Researcher: How does a nanobody grip a surface where greasy side chains lie among charges and backbone polar groups? That is the problem at this site on an outer membrane efflux protein from Flavobacteriaceae, a mostly helical patch with a short loop at the end of the chain.

The target sequence, possibly a single domain of the protein, is: MRNAKVNLEAQKILKEQLLVSIVRDFNNAWDDYENKLSVYRLQEHNIKTAQNNFDRTEEQFKLGQINSIEFRQAQINLLNAELSRNQAKYLAKIAEMQMLQISGDLLNIEF

The starting nanobody is: QVQLVESGGGLVQAGGSLRLSCAASGYPFSRAIMGWYRQAPGKERELVAGIVATFGITYYADSVKGRFTISRDNAKNTVYLQMNSLKPEDTAVYYCAAIRFGGVPEIYWGQGTQVTVSS

Here is the predicted structure of the unmutated complex.
């Protein structure tokens, strides 16, 4: 039994196992990034809605049509939308970095 | 079946620019990474740039960062490599590749296009 031939077959098997593992990690990272990006896009829409509502409420407040409590609630709603969008952006960026790392690993594998 | 056809190679003086194209056909909407590799005579093939076309996530080898840009046109199913500030060290055969993940992972290669950068 030649040690070089056995080592070559063992390296081939380990390469195949590594490839299967990386493909699974890639598909999981793909799903995660797609989900995080979808949430971020939703929050960008939500912040536009909150901004439009705030602008209307500000006008109503200036005209005396609503009280300061109602106006303050619109300010809080806009701030909460901004915080939610920023969190979603951060989570999407983390998922993007995972995709970048795994994609780099795959691009550097000798097939 | 997947086919990749490269174009845009040629001879250029140092400091010049070239734009490579890789047209893909038979490429299903399965998850994929596309990339550009190069091989100089007597050297191993090396990664130059990669892209996750669906998301536009890009990767560059350190030797080409800031000089090369990978991009895509999904409507034409085409990936581009814009090569600026070319150096004689960039002389190689450039290959387009696609890694497909629809079950068993597969990599597909184009035939290659020669890029020669003269002093």
């Amino acid at each position: 039994m030649r040690n070089a031939k056995v080592n070559l077959e063992a390296q081939k098997i380990l390469k195949e196992q590594l490839l299967v593992s990386i493909v699974r990690d890639f598909n999981n990272a793909w799903d995660d990034y797609e989900n995080k990006l979808s949430v971020y896009r939703l929050q960008e829409h939500n912040i536009k809605t909150a901004q439009n509502n705030f602008d209307r409420t500000e006008e109503q407040f200036k005209l005396g049509q609503i009280n300061s409590i109602e106006f303050r609630q619109a300010q809080i709603n806009l701030l909460n939308a901004e915080l939610s969008r920023n969190q979603a952006k951060y989570l999407a960026k983390i998922a993007e970095m995972q995709m970048l790392q795994i994609s780099g690993d795959l691009l550097n594998i000798e097939f | 079946q997947v086919q990749l056809v490269e174009s845009g190679g040629g001879l250029v003086q140092a400091g010049g620019s070239l734009r490579l194209s890789c047209a893909a056909s038979g490429y299903p909407f399965s998850r994929a990474i596309m990339g550009w590799y190069r091989q100089a005579p007597g050297k191993e093939r090396e990664l130059v740039a990669g892209i996750v076309a669906t998301f536009g996530i890009t990767y560059y080898a350190d030797s080409v960062k800031g000089r090369f840009t990978i991009s895509r046109d999904n409507a034409k199913n085409t990936v581009y490599l814009q090569m600026n500030s070319l150096k004689p060290e960039d002389t190689a055969v450039y290959y387009c590749a696609a890694i497909r993940f629809g079950g068993v992972p597969e990599i597909y290669w184009g035939q290659g296009t020669q890029v020669t950068v003269s002093s």

Modeller: Burying hydrocarbon can favor binding, but any polar group buried with it needs a partner to replace water. All structures and binding effects here come from computed assessment of the interface, not from measurement. Residues are numbered sequentially along each chain, not by an antibody scheme.

Researcher: Each round alters the binder and is compared with the running best, initially the starting design. What does p.Tyr59Arg do in CDR2?

Modeller: It ranks worse. The binder's Tyr59 lies against the target's Gly104 and Leu107, whereas the arginine variant has no reliable predicted placement. A flat ring probably suits that surface better than a flexible, charged chain.

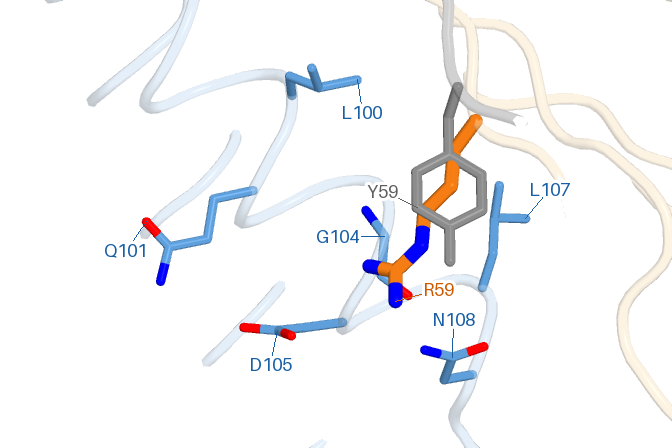
The replacement p.Tyr59Arg near the target's Leu100, Gly104, Asp105 and Leu107, with the old side chain gray, the new one orange and target residues blue. Each close-up shows one of several predicted models, with close polar atoms joined by dashes; the text follows the consensus of the predictions, so the two can differ.

Researcher: And p.Gly50Phe, in the same loop?

Modeller: That is computed to be strongly unfavorable. The binder's Gly50 only grazes the target's Leu107, and with phenylalanine the complex becomes uncertain. There may be no room for a ring, although slight contact alone cannot establish that.

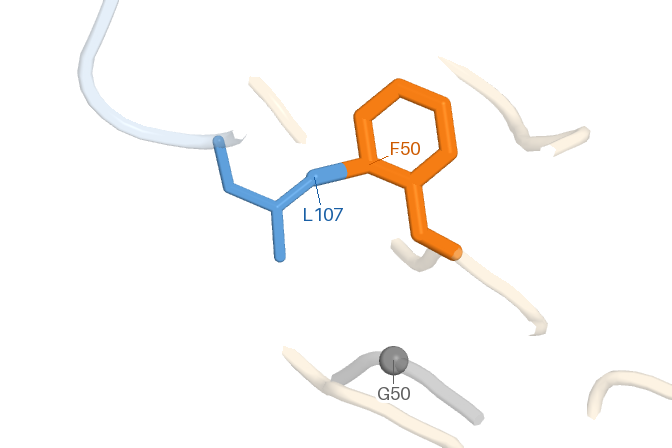
The replacement p.Gly50Phe beside the target's Leu107.

Researcher: What about p.Ile57Ser, also in CDR2?

Modeller: The variant ranks worse. Isoleucine nestles among the target's Tyr33, Glu96, Met99 and Leu100, while serine yields no trustworthy arrangement. A small hydroxyl side chain presumably leaves this largely nonpolar patch underfilled.

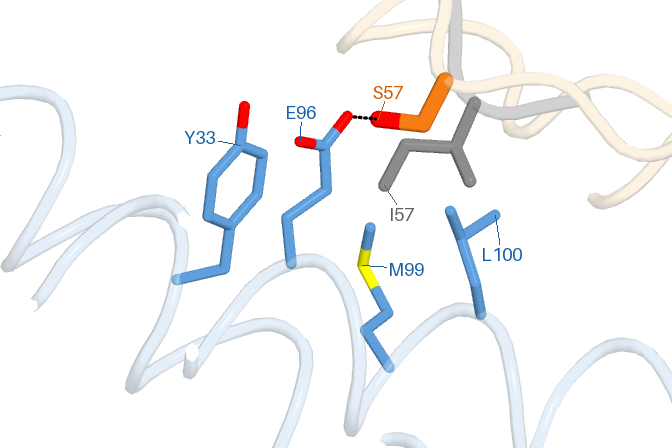
The replacement p.Ile57Ser with the target's Tyr33, Glu96, Met99 and Leu100.

Researcher: How does p.Ile33Arg fare in CDR1?

Modeller: It is computed to be unfavorable. The binder's Ile33 meets the target's Phe26, Ser103, Leu106 and Leu107. With arginine the binding geometry is unresolved, plausibly because a long, charged group fits poorly into such oily surroundings.

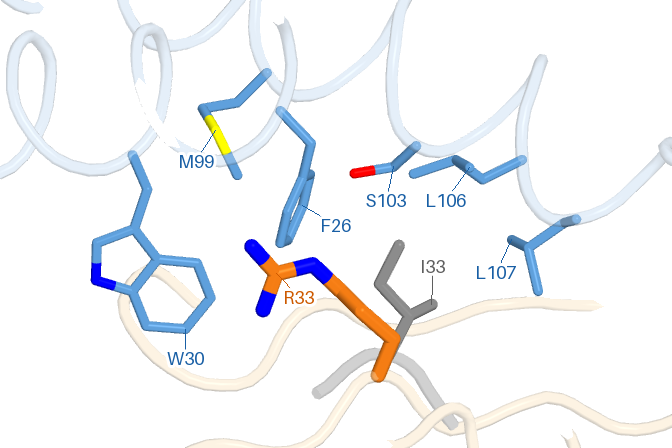
The p.Ile33Arg variant laid onto the earlier design's pose, with the target's Phe26, Trp30, Ser103, Leu106 and Leu107.

Researcher: What happens with p.Arg31Val, also in CDR1?

Modeller: It ranks far worse. The binder's Arg31 forms a salt bridge with the target's Asp31, hydrogen bonds to the backbone of its Asn27 and rests on its Trp30. Valine's side chain can supply neither polar interaction, and the variant cannot be placed with confidence.

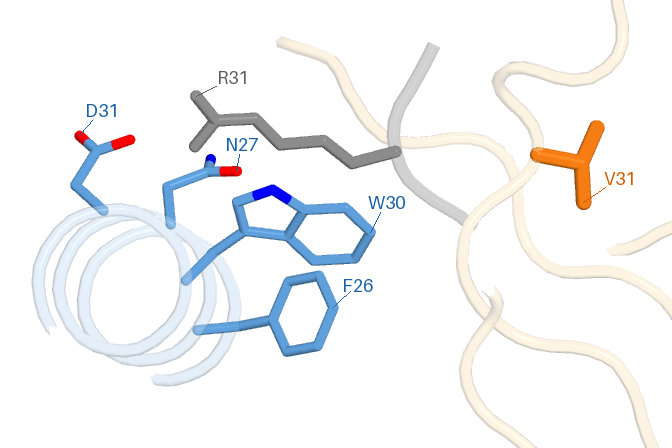
The p.Arg31Val variant laid onto the earlier design's pose, with the target's Phe26, Asn27, Trp30 and Asp31.

Researcher: Back in CDR2, what comes of p.Phe55Thr?

Modeller: The computed effect is strongly unfavorable. Phenylalanine spreads across the target's Trp30, Tyr33 and Glu34, and threonine leaves the docking in doubt. The likely loss is a broad nonpolar face against the target's aromatic rings.

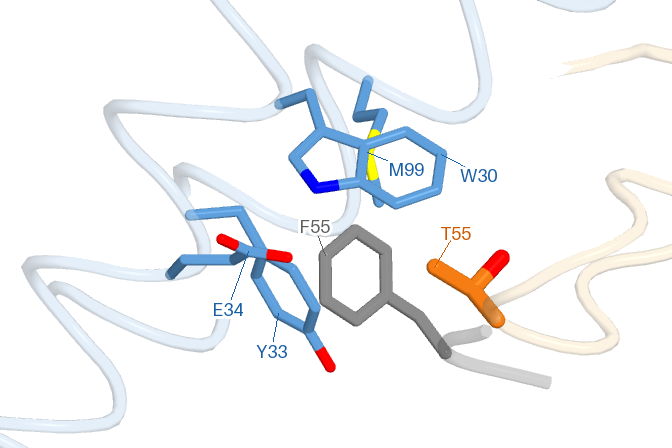
The replacement p.Phe55Thr with the target's Trp30, Tyr33, Glu34 and Met99.

Researcher: And p.Arg31Leu in CDR1?

Modeller: This also ranks far worse, again without a dependable structure. Leucine reaches farther than valine, but it cannot pair with the target's Asp31 or bond to its Asn27 either. Together the two variants suggest that hydrocarbon alone cannot stand in for this arginine, so the starting design remains the running best.

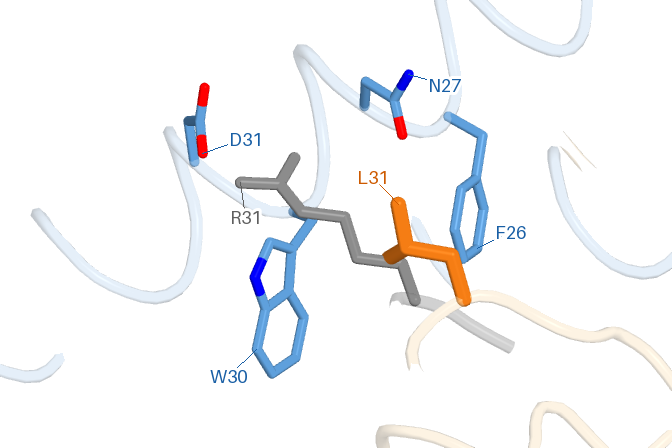
The replacement p.Arg31Leu with the target's Phe26, Asn27, Trp30 and Asp31.

Researcher: Moving to CDR3, what does p.Ile107Arg do?

Modeller: It ranks better and becomes the running best. Isoleucine simply leans on the target's Phe111. Arginine keeps that contact and adds hydrogen bonds to the backbone of the target's Leu106 and Ile109. Where a helix gives way to a loop, carbonyl oxygens are often available, which may explain why a long hydrogen bond donor suits this spot.

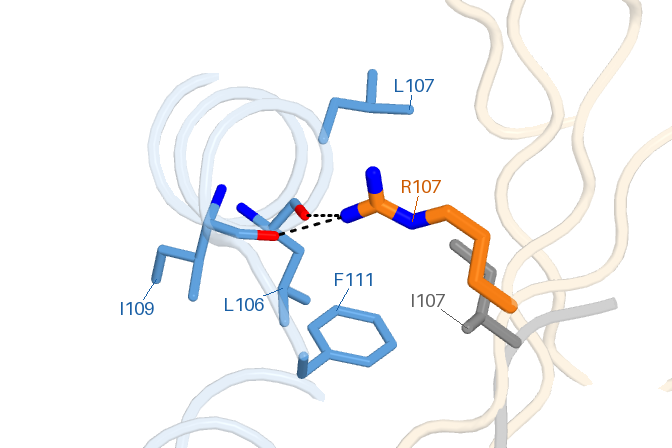
The replacement p.Ile107Arg with the target's Leu106, Leu107, Ile109 and Phe111.

Researcher: With that arginine in place, how about p.Val104Ile in the same loop?

Modeller: It ranks about the same and is not kept. Valine brushes the target's Val23, whereas isoleucine settles against its Leu19. That extra nonpolar contact apparently counts for little.

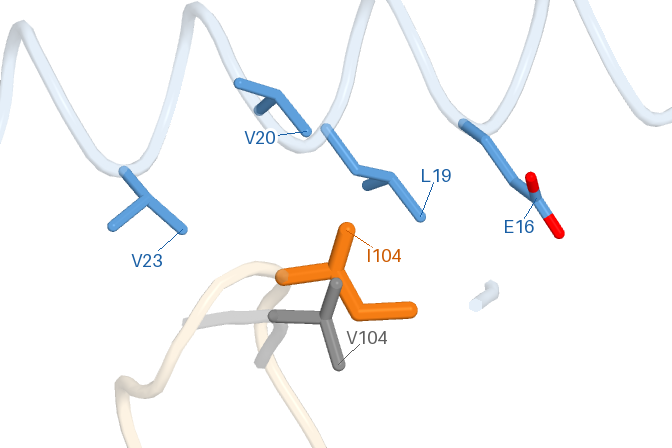
The replacement p.Val104Ile near the target's Glu16, Leu19, Val20 and Val23.

Researcher: What of p.Thr58Glu in CDR2?

Modeller: The replacement is computed to be neutral, so threonine stays. Both side chains only skim the target's Leu100, and the new charge probably remains in water.

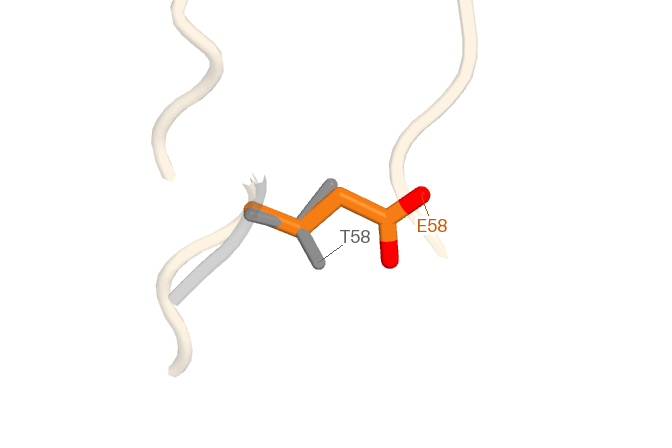
The replacement p.Thr58Glu, with no target residue close enough to be drawn.

Researcher: And p.Phe101Ile in CDR3?

Modeller: That is computed to be favorable, and it joins the running best. Phenylalanine touches the target's Val23, Phe26 and Leu106, while isoleucine retains only Phe26. The contacts do not explain the gain, though a smaller hydrophobic side chain might let the loop sit more comfortably.

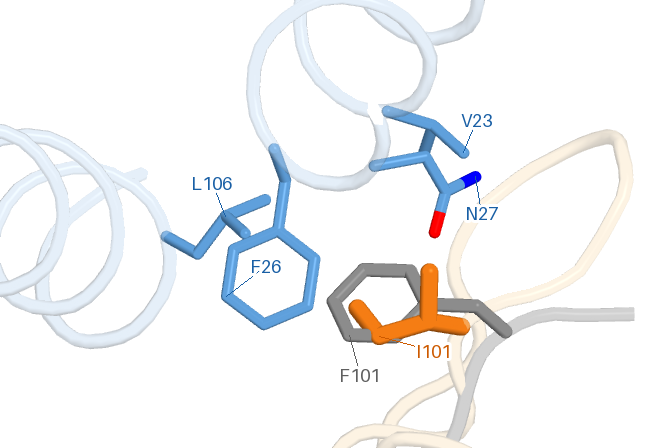
The replacement p.Phe101Ile with the target's Val23, Phe26, Asn27 and Leu106.

Researcher: How does p.Pro105Ala fare in that loop?

Modeller: It ranks better and is carried forward. In the preceding design, proline contacts the target's Leu19, Val23, Leu106 and Phe111, and alanine keeps just Phe111. Elsewhere, however, the binder's Gly102 gains a backbone hydrogen bond to the target's Asn27. The binder's Ile101 also reaches the target's Leu106, and its Ile57 regains the target's Tyr33. Removing proline's ring may free the loop to adjust.

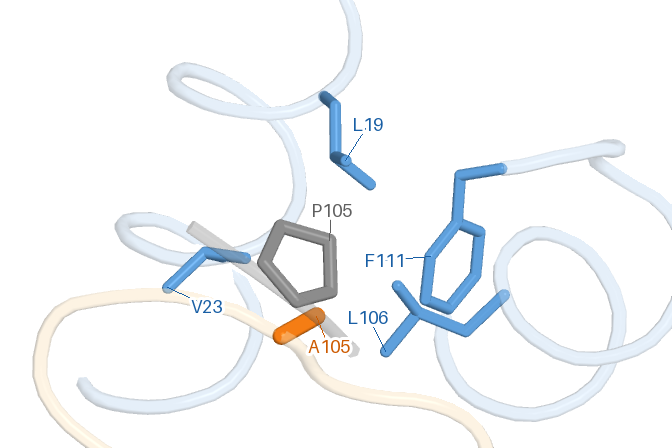
The replacement p.Pro105Ala with the target's Leu19, Val23, Leu106 and Phe111.

Researcher: What about p.Met34Leu in CDR1?

Modeller: The ranking is essentially unchanged, and methionine stays. It has only glancing contact with the target's Leu107, and leucine makes no consistent contact at all, so there seems little to lose.

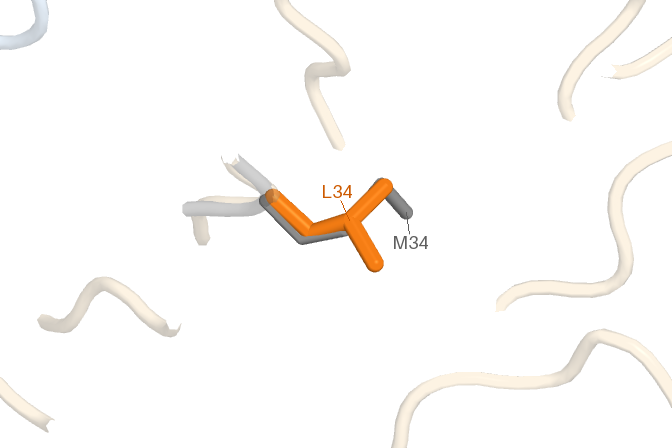
The replacement p.Met34Leu, with no target residue close enough to be drawn.

Researcher: And p.Ile99Val in CDR3?

Modeller: It is computed to be neutral and is not adopted. Isoleucine lies against the target's Leu106, Leu107 and Phe111, while the shorter valine reaches only Phe111. Other binder residues also cover those leucines, which may cushion the loss.

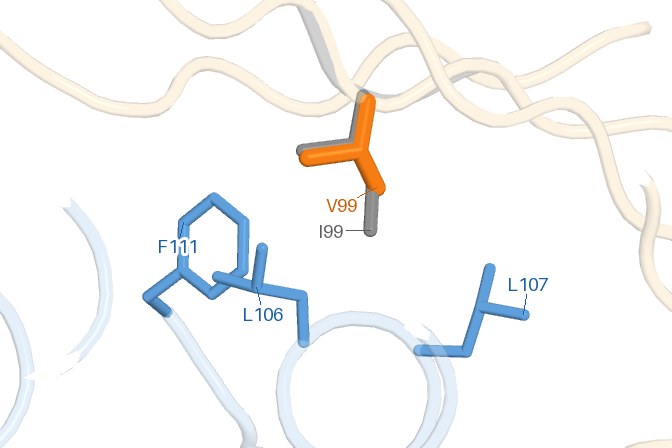
The replacement p.Ile99Val with the target's Leu106, Leu107 and Phe111.

Researcher: What does p.Thr54Asp do in CDR2?

Modeller: It ranks level with the running best, which stands. Threonine and aspartate both rest on the target's Trp30, suggesting that this contact tolerates a small side chain with or without a negative charge.

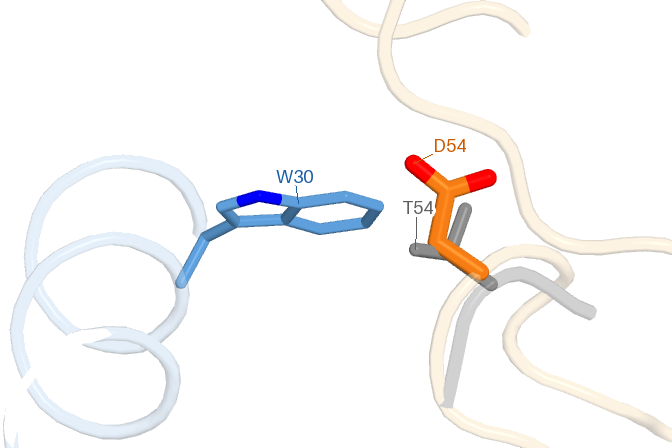
The replacement p.Thr54Asp beside the target's Trp30.

Researcher: And p.Val104Leu in CDR3?

Modeller: No real change is computed, so valine remains. Leucine, like valine, hardly meets the target's Val23, and the binder's Ile101 loses contact with the target's Leu106 at no evident cost. Position 104 seems indifferent among the branched hydrophobic residues tried.

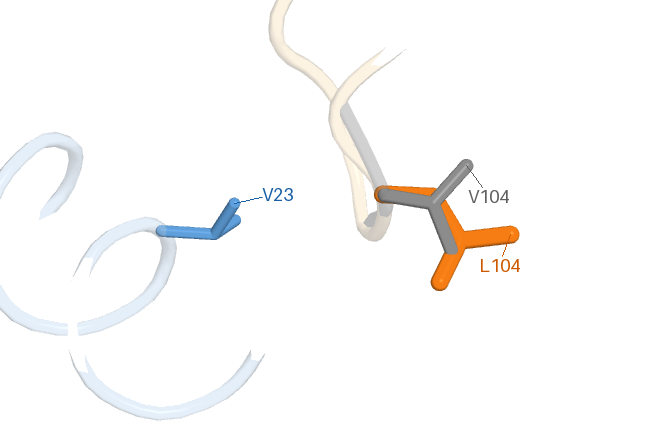
The replacement p.Val104Leu near the target's Val23.

Researcher: Which design is best overall?

Modeller: The one carrying p.Ile107Arg, p.Phe101Ile and p.Pro105Ala, all in CDR3. It ranks far better than the start, although its predicted interface is only moderately confident and actual binding is unknown.

Its sequence is: QVQLVESGGGLVQAGGSLRLSCAASGYPFSRAIMGWYRQAPGKERELVAGIVATFGITYYADSVKGRFTISRDNAKNTVYLQMNSLKPEDTAVYYCAAIRIGGVAERYWGQGTQVTVSS

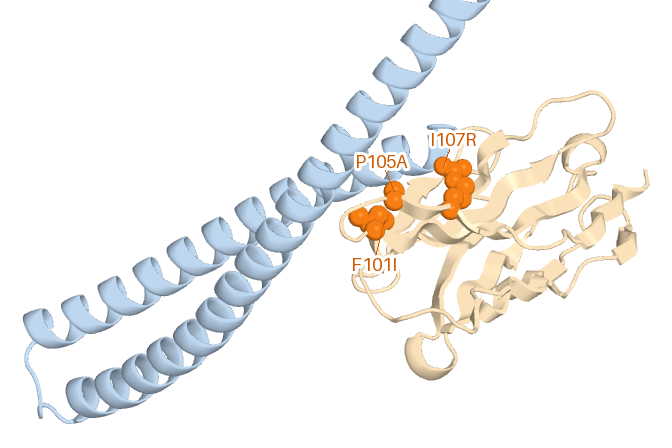
The whole final complex, with the target pale blue, the binder pale orange and the side chains that differ from the start as orange spheres.

Researcher: So what does this target want from a binder?

Modeller: The predictions favor a hydrophobic center with arginines where the target offers oxygen partners. The binder's Arg31 pairs with the target's Asp31 and Asn27, and its Arg107 bonds to the target's backbone at Leu106, Leu107 and Ile109.

For the nonpolar surface, they favor branched hydrocarbon at binder positions 33 and 57, aromatic rings at 55 and 59, and glycine over a bulky ring at 50. The binder's framework Tyr37 and Leu47 also cover the target's Leu107, though neither is varied here. In CDR3, isoleucine at 101 and alanine at 105 are preferred despite making less direct contact than the residues they replace. Binder positions 34, 54, 58, 99 and 104 tolerate the replacements tried.

The predictions argue against arginine at binder positions 33 or 59, small polar residues at 55 or 57, and trading the charge at 31 for hydrocarbon.